# Designing a minibinder against cilia- and flagella-associated protein 300

The target, cilia- and flagella-associated protein 300: MAAGEPGDLGGYYFRFLPQRTFPSLSAREITSRLRQWSMLGRIQAQAFGFDQTFLPYRKDDFVMAFFKDPNVIPNLQLLSNSSGQWTTLVTWLLVIISIMSYSEKYEVFSQPEREEFLFCLFKHLCLGGSLCQYEDMLKPYLETAKLLYKDLVSVRKHPRTKEIHITSSVFKVKAYDSAGLCYPSPKEHEQTFSYFIVDPMKRHVNVLYHCYGVGEMT

The starting binder, 69 residues long: MRRISEKEFFRRILRLMRQFKNSDDYDPEDLYLLEALERMMKEYISRSPDPEVREIYREYIESMLSEDE

Structure prediction before any mutation:
Amino acid sequence: MAAGEPGDLGGYYFRFLPQRTFPSLSAREITSRLRQWSMLGRIQAQAFGFDQTFLPYRKDDFVMAFFKDPNVIPNLQLLSNSSGQWTTLVTWLLVIISIMSYSEKYEVFSQPEREEFLFCLFKHLCLGGSLCQYEDMLKPYLETAKLLYKDLVSVRKHPRTKEIHITSSVFKVKAYDSAGLCYPSPKEHEQTFSYFIVDPMKRHVNVLYHCYGVGEMT
Amino acid sequence: MRRISEKEFFRRILRLMRQFKNSDDYDPEDLYLLEALERMMKEYISRSPDPEVREIYREYIESMLSEDE
Repeated sequence: MAAGEPGDLGGYYFRFLPQRTFPSLSAREITSRLRQWSMLGRIQAQAFGFDQTFLPYRKDDFVMAFFKDPNVIPNLQLLSNSSGQWTTLVTWLLVIISIMSYSEKYEVFSQPEREEFLFCLFKHLCLGGSLCQYEDMLKPYLETAKLLYKDLVSVRKHPRTKEIHITSSVFKVKAYDSAGLCYPSPKEHEQTFSYFIVDPMKRHVNVLYHCYGVGEMT
Repeated sequence: MRRISEKEFFRRILRLMRQFKNSDDYDPEDLYLLEALERMMKEYISRSPDPEVREIYREYIESMLSEDE
């Protein structure tokens, strides 16, 4: 990959958006639930802007450009497998990425793609972290999944029909270097994940990150 | 720390969904969302390569039919 040759790599330039907040991860009631579910302190969302048209069929190029961007590397947070503390990327010699798309059908008016990502969020919350204390009622899981989904996923109202439809593209991302899996963590787990939620109209990507383990206890 | 089995997890979640549907304390928006999530959970379970997990779907359906009597 040739440095200094824009356009050959899709030409994406990224900017971290520190002012973007995700109330579904910081509200008092929600943080109490995340603590009970052993996810507090191990889950985070961050937003980035980008400067080129997102093309779903080129999502691999988008993700590779993201991880190599000098504005992403010092800002994208992940948990260190060795220290358990939040850290940022080091410059990686990425070899491949693995993407599982949850909106491969970009039918703007389709309901099934909306429900697939919402189901993933619901299931992740129900599974929780390593010391989770399970709920005896469904409602906390349902409410939290709805709030998180609303924070992450973009919708638009069609100007003529006034129908609401989802405009975000969603994928789950893993990245590998020469030593193996490195993002979201070198240690594989179903509850260790990173979702990229791309709004092609606003040219924003939301990154939802969780690393399985023991959450904050107090 | 011990984790519950995949089989026990799905049984718990389906039980919680049933409890929520049987309660009088929900709004219509929550019920709509629950029905969508329940549909996807059942599909996920029914397509599992593990026959013990697939059996949970059958057990759940049979339990619902016997309680309607």

The site is a largely hydrophobic helical surface on the target, including L118, F119, F122, C126, L127, L138 and L142. Charged residues such as E115, E116, K123 and K146 line its rim, and a loop from S130 to M137 runs alongside. The binder covers it with two helices and an N-terminal loop. Below, residues numbered above 100 are the target's, and the rest are the binder's.

Every structure and binding outcome here is computed, not measured. Each round makes substitutions in the baseline, the best design so far, and is compared with it.

## Helix 1 and the target's long loop

Q: F9 rests against C126 and L127, and L16 against D136, M137 and L138. What's the predicted binding outcome of F9Y with L16F?

A: A large reduction, so the starting design remains the baseline. No reliable bound structure emerges. An added hydroxyl and a bulkier ring may crowd a close-fitting surface, though either could be responsible.

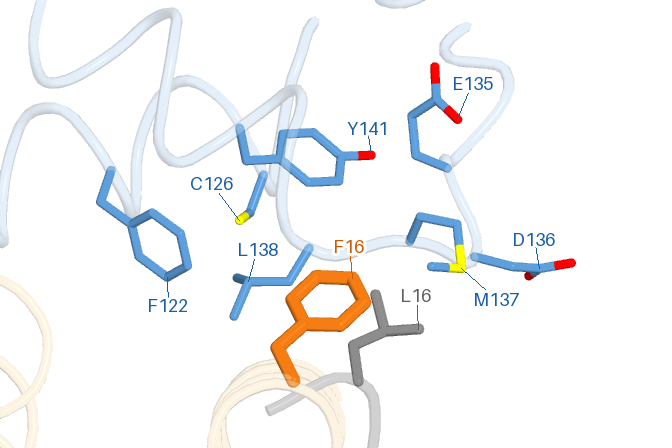
L16F near target D136, M137 and L138, with the old side chain gray, the new one orange and target residues blue. These views use one predicted model apiece and draw its polar contacts as dashes; the text counts only contacts that most of the models share.

Q: L16 meets the same stretch, while Y44 lies against F119 and K123. Is the L16V, Y44F variant predicted to be a weaker or stronger partner?

A: Much weaker, it appears, and the baseline stands. The binder has no trustworthy placement. Valine is shorter than leucine and less comfortable in a helix, but the loss of Y44's hydroxyl could also matter.

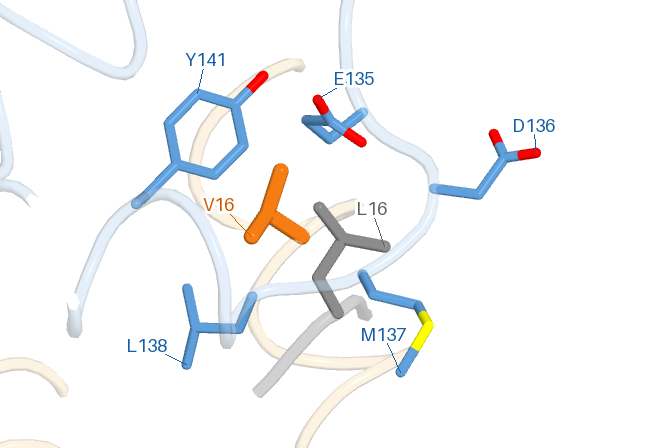
L16V beside target D136, M137 and L138.

Q: Next to L16, F20 covers L138, K139 and L142, while E29 only grazes K146. Does the L16R, F20E, E29A variant gain or lose predicted affinity?

A: It loses a great deal and is dropped. R16 and E20 hydrogen-bond to the backbones of D136 and L138 respectively, but E20 leaves L142 and A29 makes no lasting contact. Putting charges against a greasy surface probably costs more than those bonds repay.

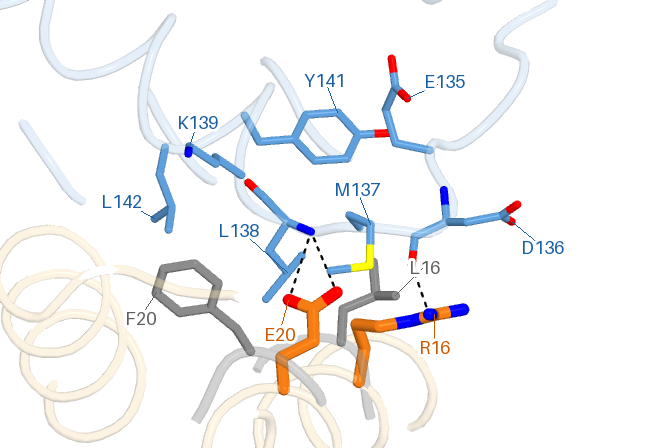
L16R and F20E with target D136, M137, L138, K139 and L142.

## The aromatic residues and their surroundings

Q: L37 sits against L118, F119 and F122. Does modelled binding survive L37I intact?

A: Yes, about intact, though without a gain the baseline keeps leucine. I37 gives up L118 but holds both phenylalanines, suggesting that this spot tolerates a differently branched hydrophobic side chain.

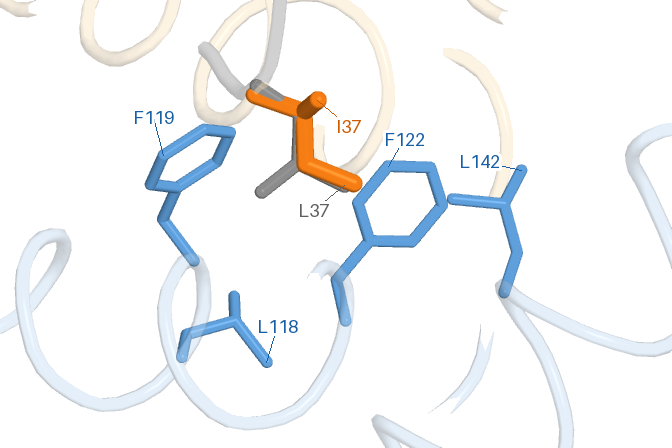
L37I among target L118, F119 and F122.

Q: R12 leans on Y134 and hydrogen-bonds to the backbones of C126 and E135. What would you expect R12Y to do to binding strength, if anything?

A: Probably strengthen it, and Y12 joins the baseline. Tyrosine loses the C126 bond, keeps the Y134 and E135 contacts, and hydrogen-bonds to Y141. Elsewhere, R2 forms a salt bridge with E190 and L16 reaches Y141. A rigid ring with a polar tip likely suits this partly aromatic pocket better than a flexible arginine.

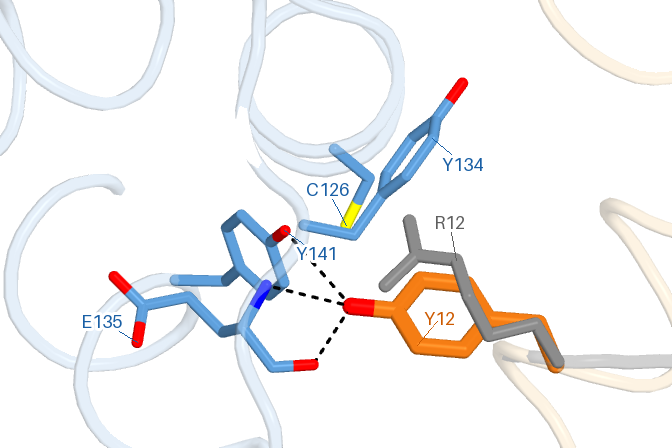
R12Y with target C126, Y134, E135 and Y141.

Q: L34 just brushes L138, and M40 lies across E116 and F119. What do L34A and M40V do to predicted binding?

A: They leave it roughly unchanged, and neither is kept. The binder settles differently, with A34 touching L142 and V40 meeting E115 and F119. E29 pairs with K146 while R2 parts from E190, so gains and losses may cancel.

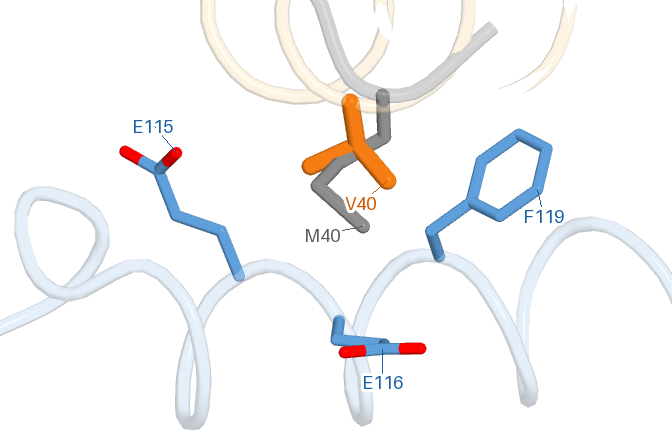
M40V beside target E115, E116 and F119.

Q: I4 touches Y134, and L16 now spans D136, M137, L138 and Y141. What's the predicted outcome of I4V with L16Q?

A: A large reduction, leaving the baseline as it is. The complex cannot be modelled with confidence. Glutamine's amide may be a poor match for this nonpolar niche, although valine also offers Y134 less surface.

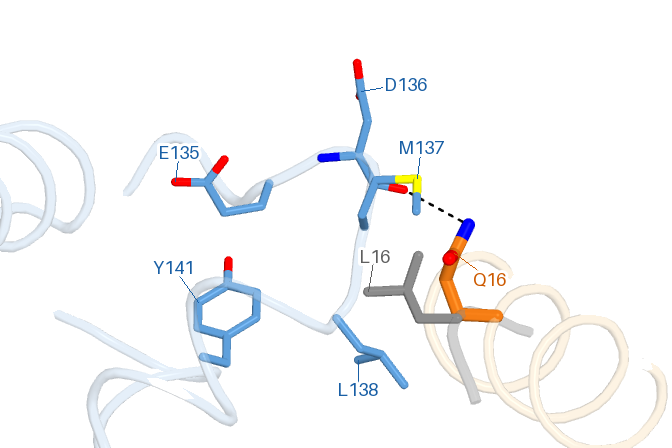
L16Q near target D136, M137, L138 and Y141.

## The N-terminal loop and the binder's helices

Q: R3 touches S130 and C132, hydrogen-bonding to the S130 backbone. L33 contacts L118, L142 and K146, and L34 skims L138. Is the R3H, L33M, L34R variant a weaker or stronger partner in the model?

A: Far weaker, it appears, so it is set aside. The binder moves: H3 hydrogen-bonds to H189, M33 loses K146, and R34 finds no stable partner. A new charge beside the hydrophobic core may be disruptive, but the three effects cannot be separated.

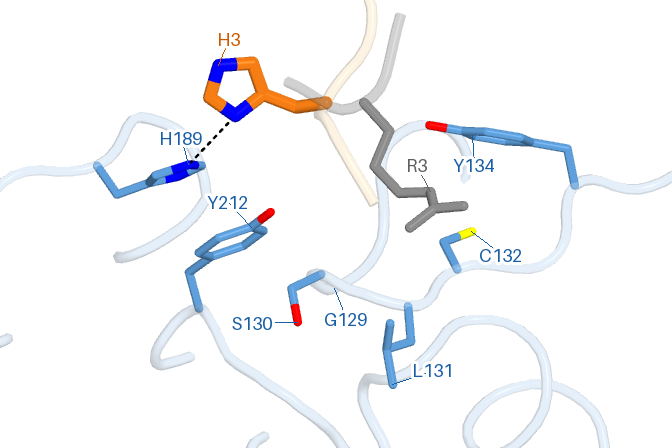
R3H with target S130, C132 and H189.

Q: R2 touches L127 and pairs with E190, I13 sits on F122 and C126, and E29 hardly reaches K146. Does the R2M, I13D, E29P variant gain or lose predicted affinity?

A: It loses heavily, and the baseline holds. No dependable binding arrangement appears. Aspartate would bury a charge against F122, and proline could distort helix 2; either is a plausible cause.

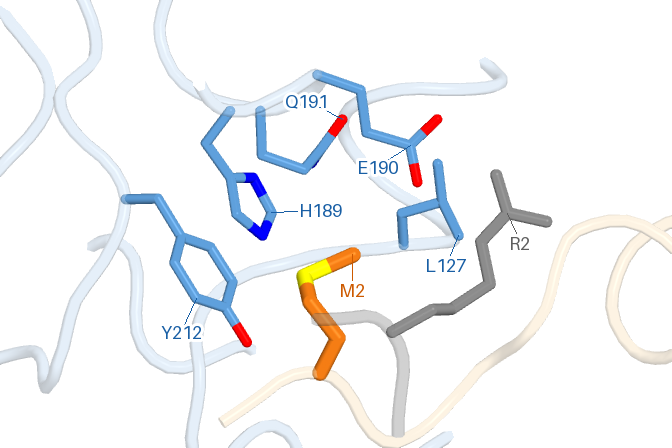
R2M near target L127 and E190, with the variant overlaid on the earlier design's pose.

Q: F9 contacts K123, C126 and L127, L16 occupies its niche by M137, and F20 covers L138 and L142. Does modelled binding survive F9A, L16M and F20W intact?

A: No, it weakens sharply, and all three are discarded. The binder's position becomes uncertain. Alanine presumably leaves a gap where the ring was, while the other two substitutions may not fit their spaces.

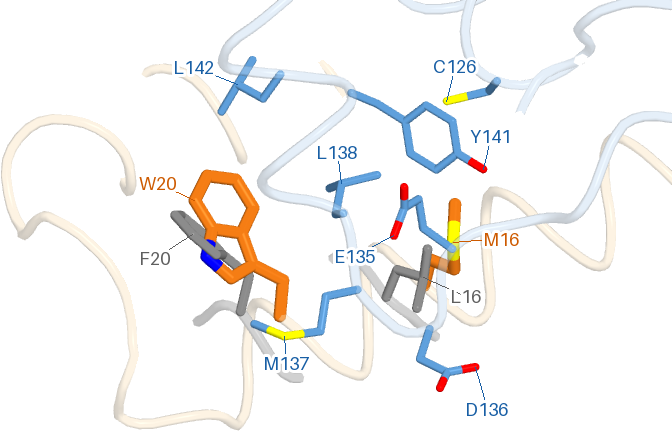
L16M and F20W with target M137, L138, Y141 and L142.

Q: R2 holds L127 and E190, and Y32 hydrogen-bonds to Q111. What would you expect from R2H with Y32L?

A: Probably weaker binding, so the baseline stays. Neither new residue keeps a regular contact with the target. Histidine is shorter and mostly neutral, and leucine's side chain cannot hydrogen-bond, so lost polar contacts may explain the decline.

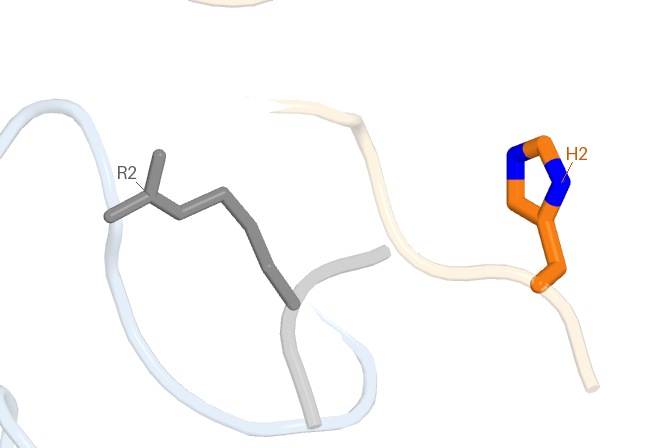
R2H, with the old binder overlaid on the new pose and no target residue near enough to draw.

Q: F9 lies against K123, C126 and L127. What does F9M alone do to predicted binding?

A: It impairs binding, and phenylalanine stays. M9 keeps C126 and L127 but trades K123 for Y134, and R2's bridge to E190 disappears. Hydrophobicity alone seems insufficient here; the ring's broad, rigid shape probably matters.

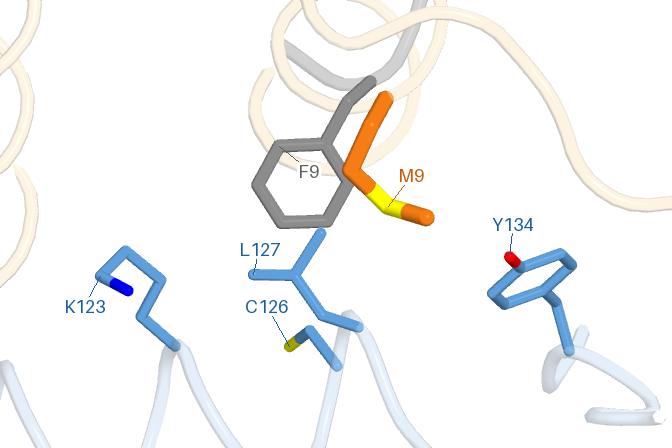
F9M among target K123, C126, L127 and Y134.

Q: R2 contacts L127 and E190, I4 meets Y134, and M17 touches F122 and L138. What's the predicted outcome of R2Y, I4W and M17V together?

A: A reduction, and none is carried forward. Y2 only skims H189 and Y212, W4 stays on Y134, and V17 keeps just L138. The larger rings apparently add little useful contact to offset what is lost.

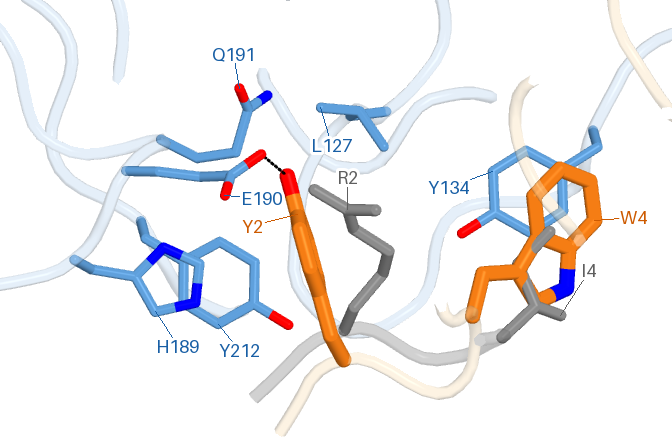
R2Y and I4W with target L127, Y134, H189, E190 and Y212.

## Helix 2 and the charged rim

Q: M40 rests on E116 and F119. Is M40V, this time alone, predicted to make a weaker or stronger partner?

A: Much weaker, it appears, so methionine remains. V40 touches E115, E116 and F119, and Y44 hydrogen-bonds to E116, but I4 leaves Y134 and Y44 leaves K123. The contacts don't readily explain so large a drop. Since the same substitution was neutral alongside L34A, its effect seems to depend on how the binder sits.

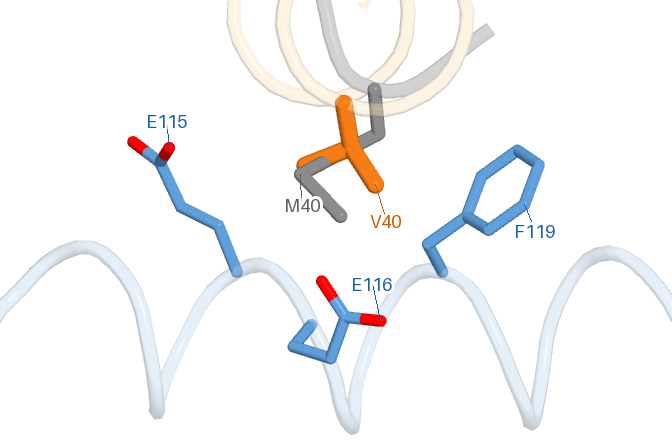
M40V on its own, beside target E115, E116 and F119.

Q: I4 touches Y134, E6 has no consistent partner, and Y44 lies against F119 and K123. Does the I4M, E6D, Y44K variant gain or lose predicted affinity?

A: It gains affinity, and all three enter the baseline. M4 reaches L127 as well as Y134, D6 forms a salt bridge with K123, and K44 forms one with E116 while still touching F119. E29 also engages K146 and K150, though R2 loses E190. Better charge matching around the rim is a likely reason, but no single substitution can take the credit.

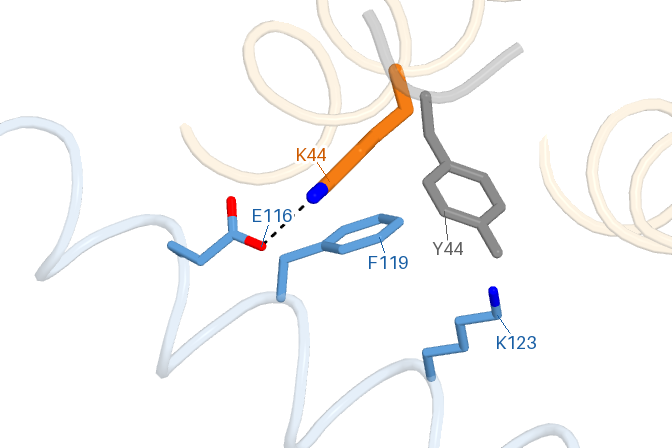
Y44K with target E116, F119 and K123.

Q: E29 pairs with K146 and K150. D30 pairs with K139 and K146 and touches L142, while M40 spans E115, E116 and F119. Does modelled binding survive E29Q, D30E and M40L intact?

A: No, it weakens, and the baseline is retained. Q29 manages only a hydrogen bond to K146. E30 keeps K139 and L142 but loses K146 and approaches the similarly negative E143, and L40 lets go of E116. Poorer charge pairing probably contributes.

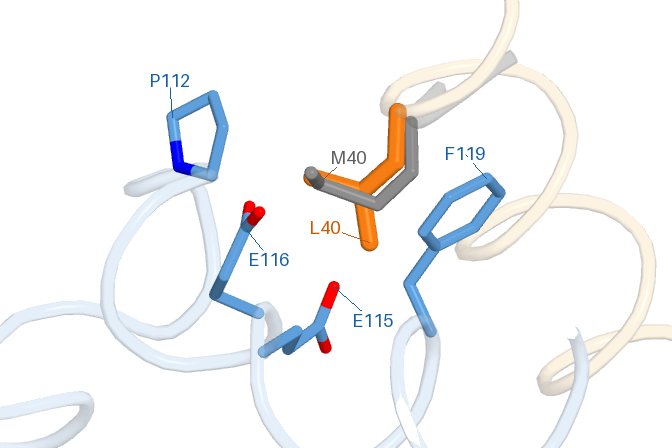
M40L beside target E115, E116 and F119.

Q: E29 forms salt bridges with K146 and K150. What would you expect E29W to do to binding strength?

A: Probably weaken it greatly, so glutamate stays. W29 lies against both lysines but cannot balance their charge. With nothing else substituted, this suggests that the patch prefers an acid to a large aromatic surface.

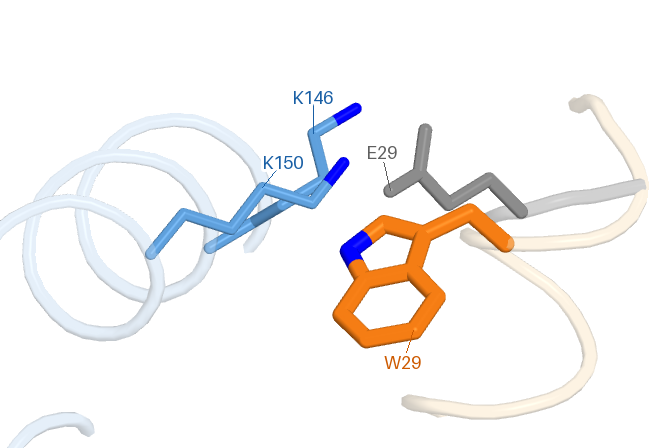
E29W against target K146 and K150.

## The N-terminal loop and helix 1

Q: In this baseline R3 forms a salt bridge with E190, and I13 contacts F122 and C126. What do R3M and I13A do to predicted binding?

A: They enhance it, and both are kept. M3 gives up the salt bridge and nestles against L127, H189, E190 and Q191. A13 retains only F122, which F9 now reaches too, and M1 meets Y134. D6 ends up near the negative E190, a possible cost. Methionine may anchor the loop while alanine lets helix 1 settle closer, though neither is tested alone.

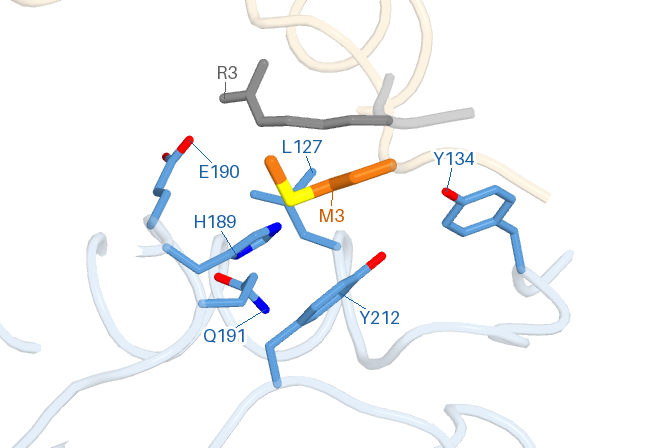
R3M with target L127, H189, E190 and Q191.

## The whole interface

That last variant is the best overall. It carries R3M, I4M, E6D, R12Y, I13A and Y44K, has a confidently modelled interface, and is predicted to bind far better than the starting design.

Its sequence: MRMMSDKEFFRYALRLMRQFKNSDDYDPEDLYLLEALERMMKEKISRSPDPEVREIYREYIESMLSEDE

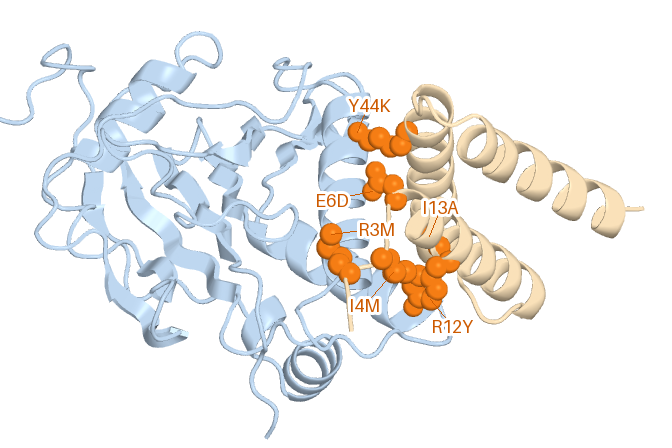
The final complex, with the target pale blue, the binder pale orange and side chains that differ from the start as orange spheres.

The predictions favor a hydrophobic center: phenylalanine at 9 against F122, C126 and L127, leucine at 16 by M137 and L138, and leucine or isoleucine at 37 over F119 and F122. M17, F20, L33, M40 and M41 complete that surface. Tyrosine at 12, the one improvement made in isolation, supplies both a ring for Y134 and a hydrogen bond to Y141. The best model also has methionines at 3 and 4 around L127, and a small alanine at 13.

At the rim, the predictions favor opposite charges: D6 for K123, E29 for K146, D30 for K139, R39 for E115 and K44 for E116. Of these, only position 29 is tested alone.

They argue against removing that acid, replacing the ring at 9, shortening M40 to valine on its own, or placing charges at 13, 16 and 20. Every variant that replaces L16 fares far worse, though always with other substitutions present, so keeping that leucine is the cautious choice.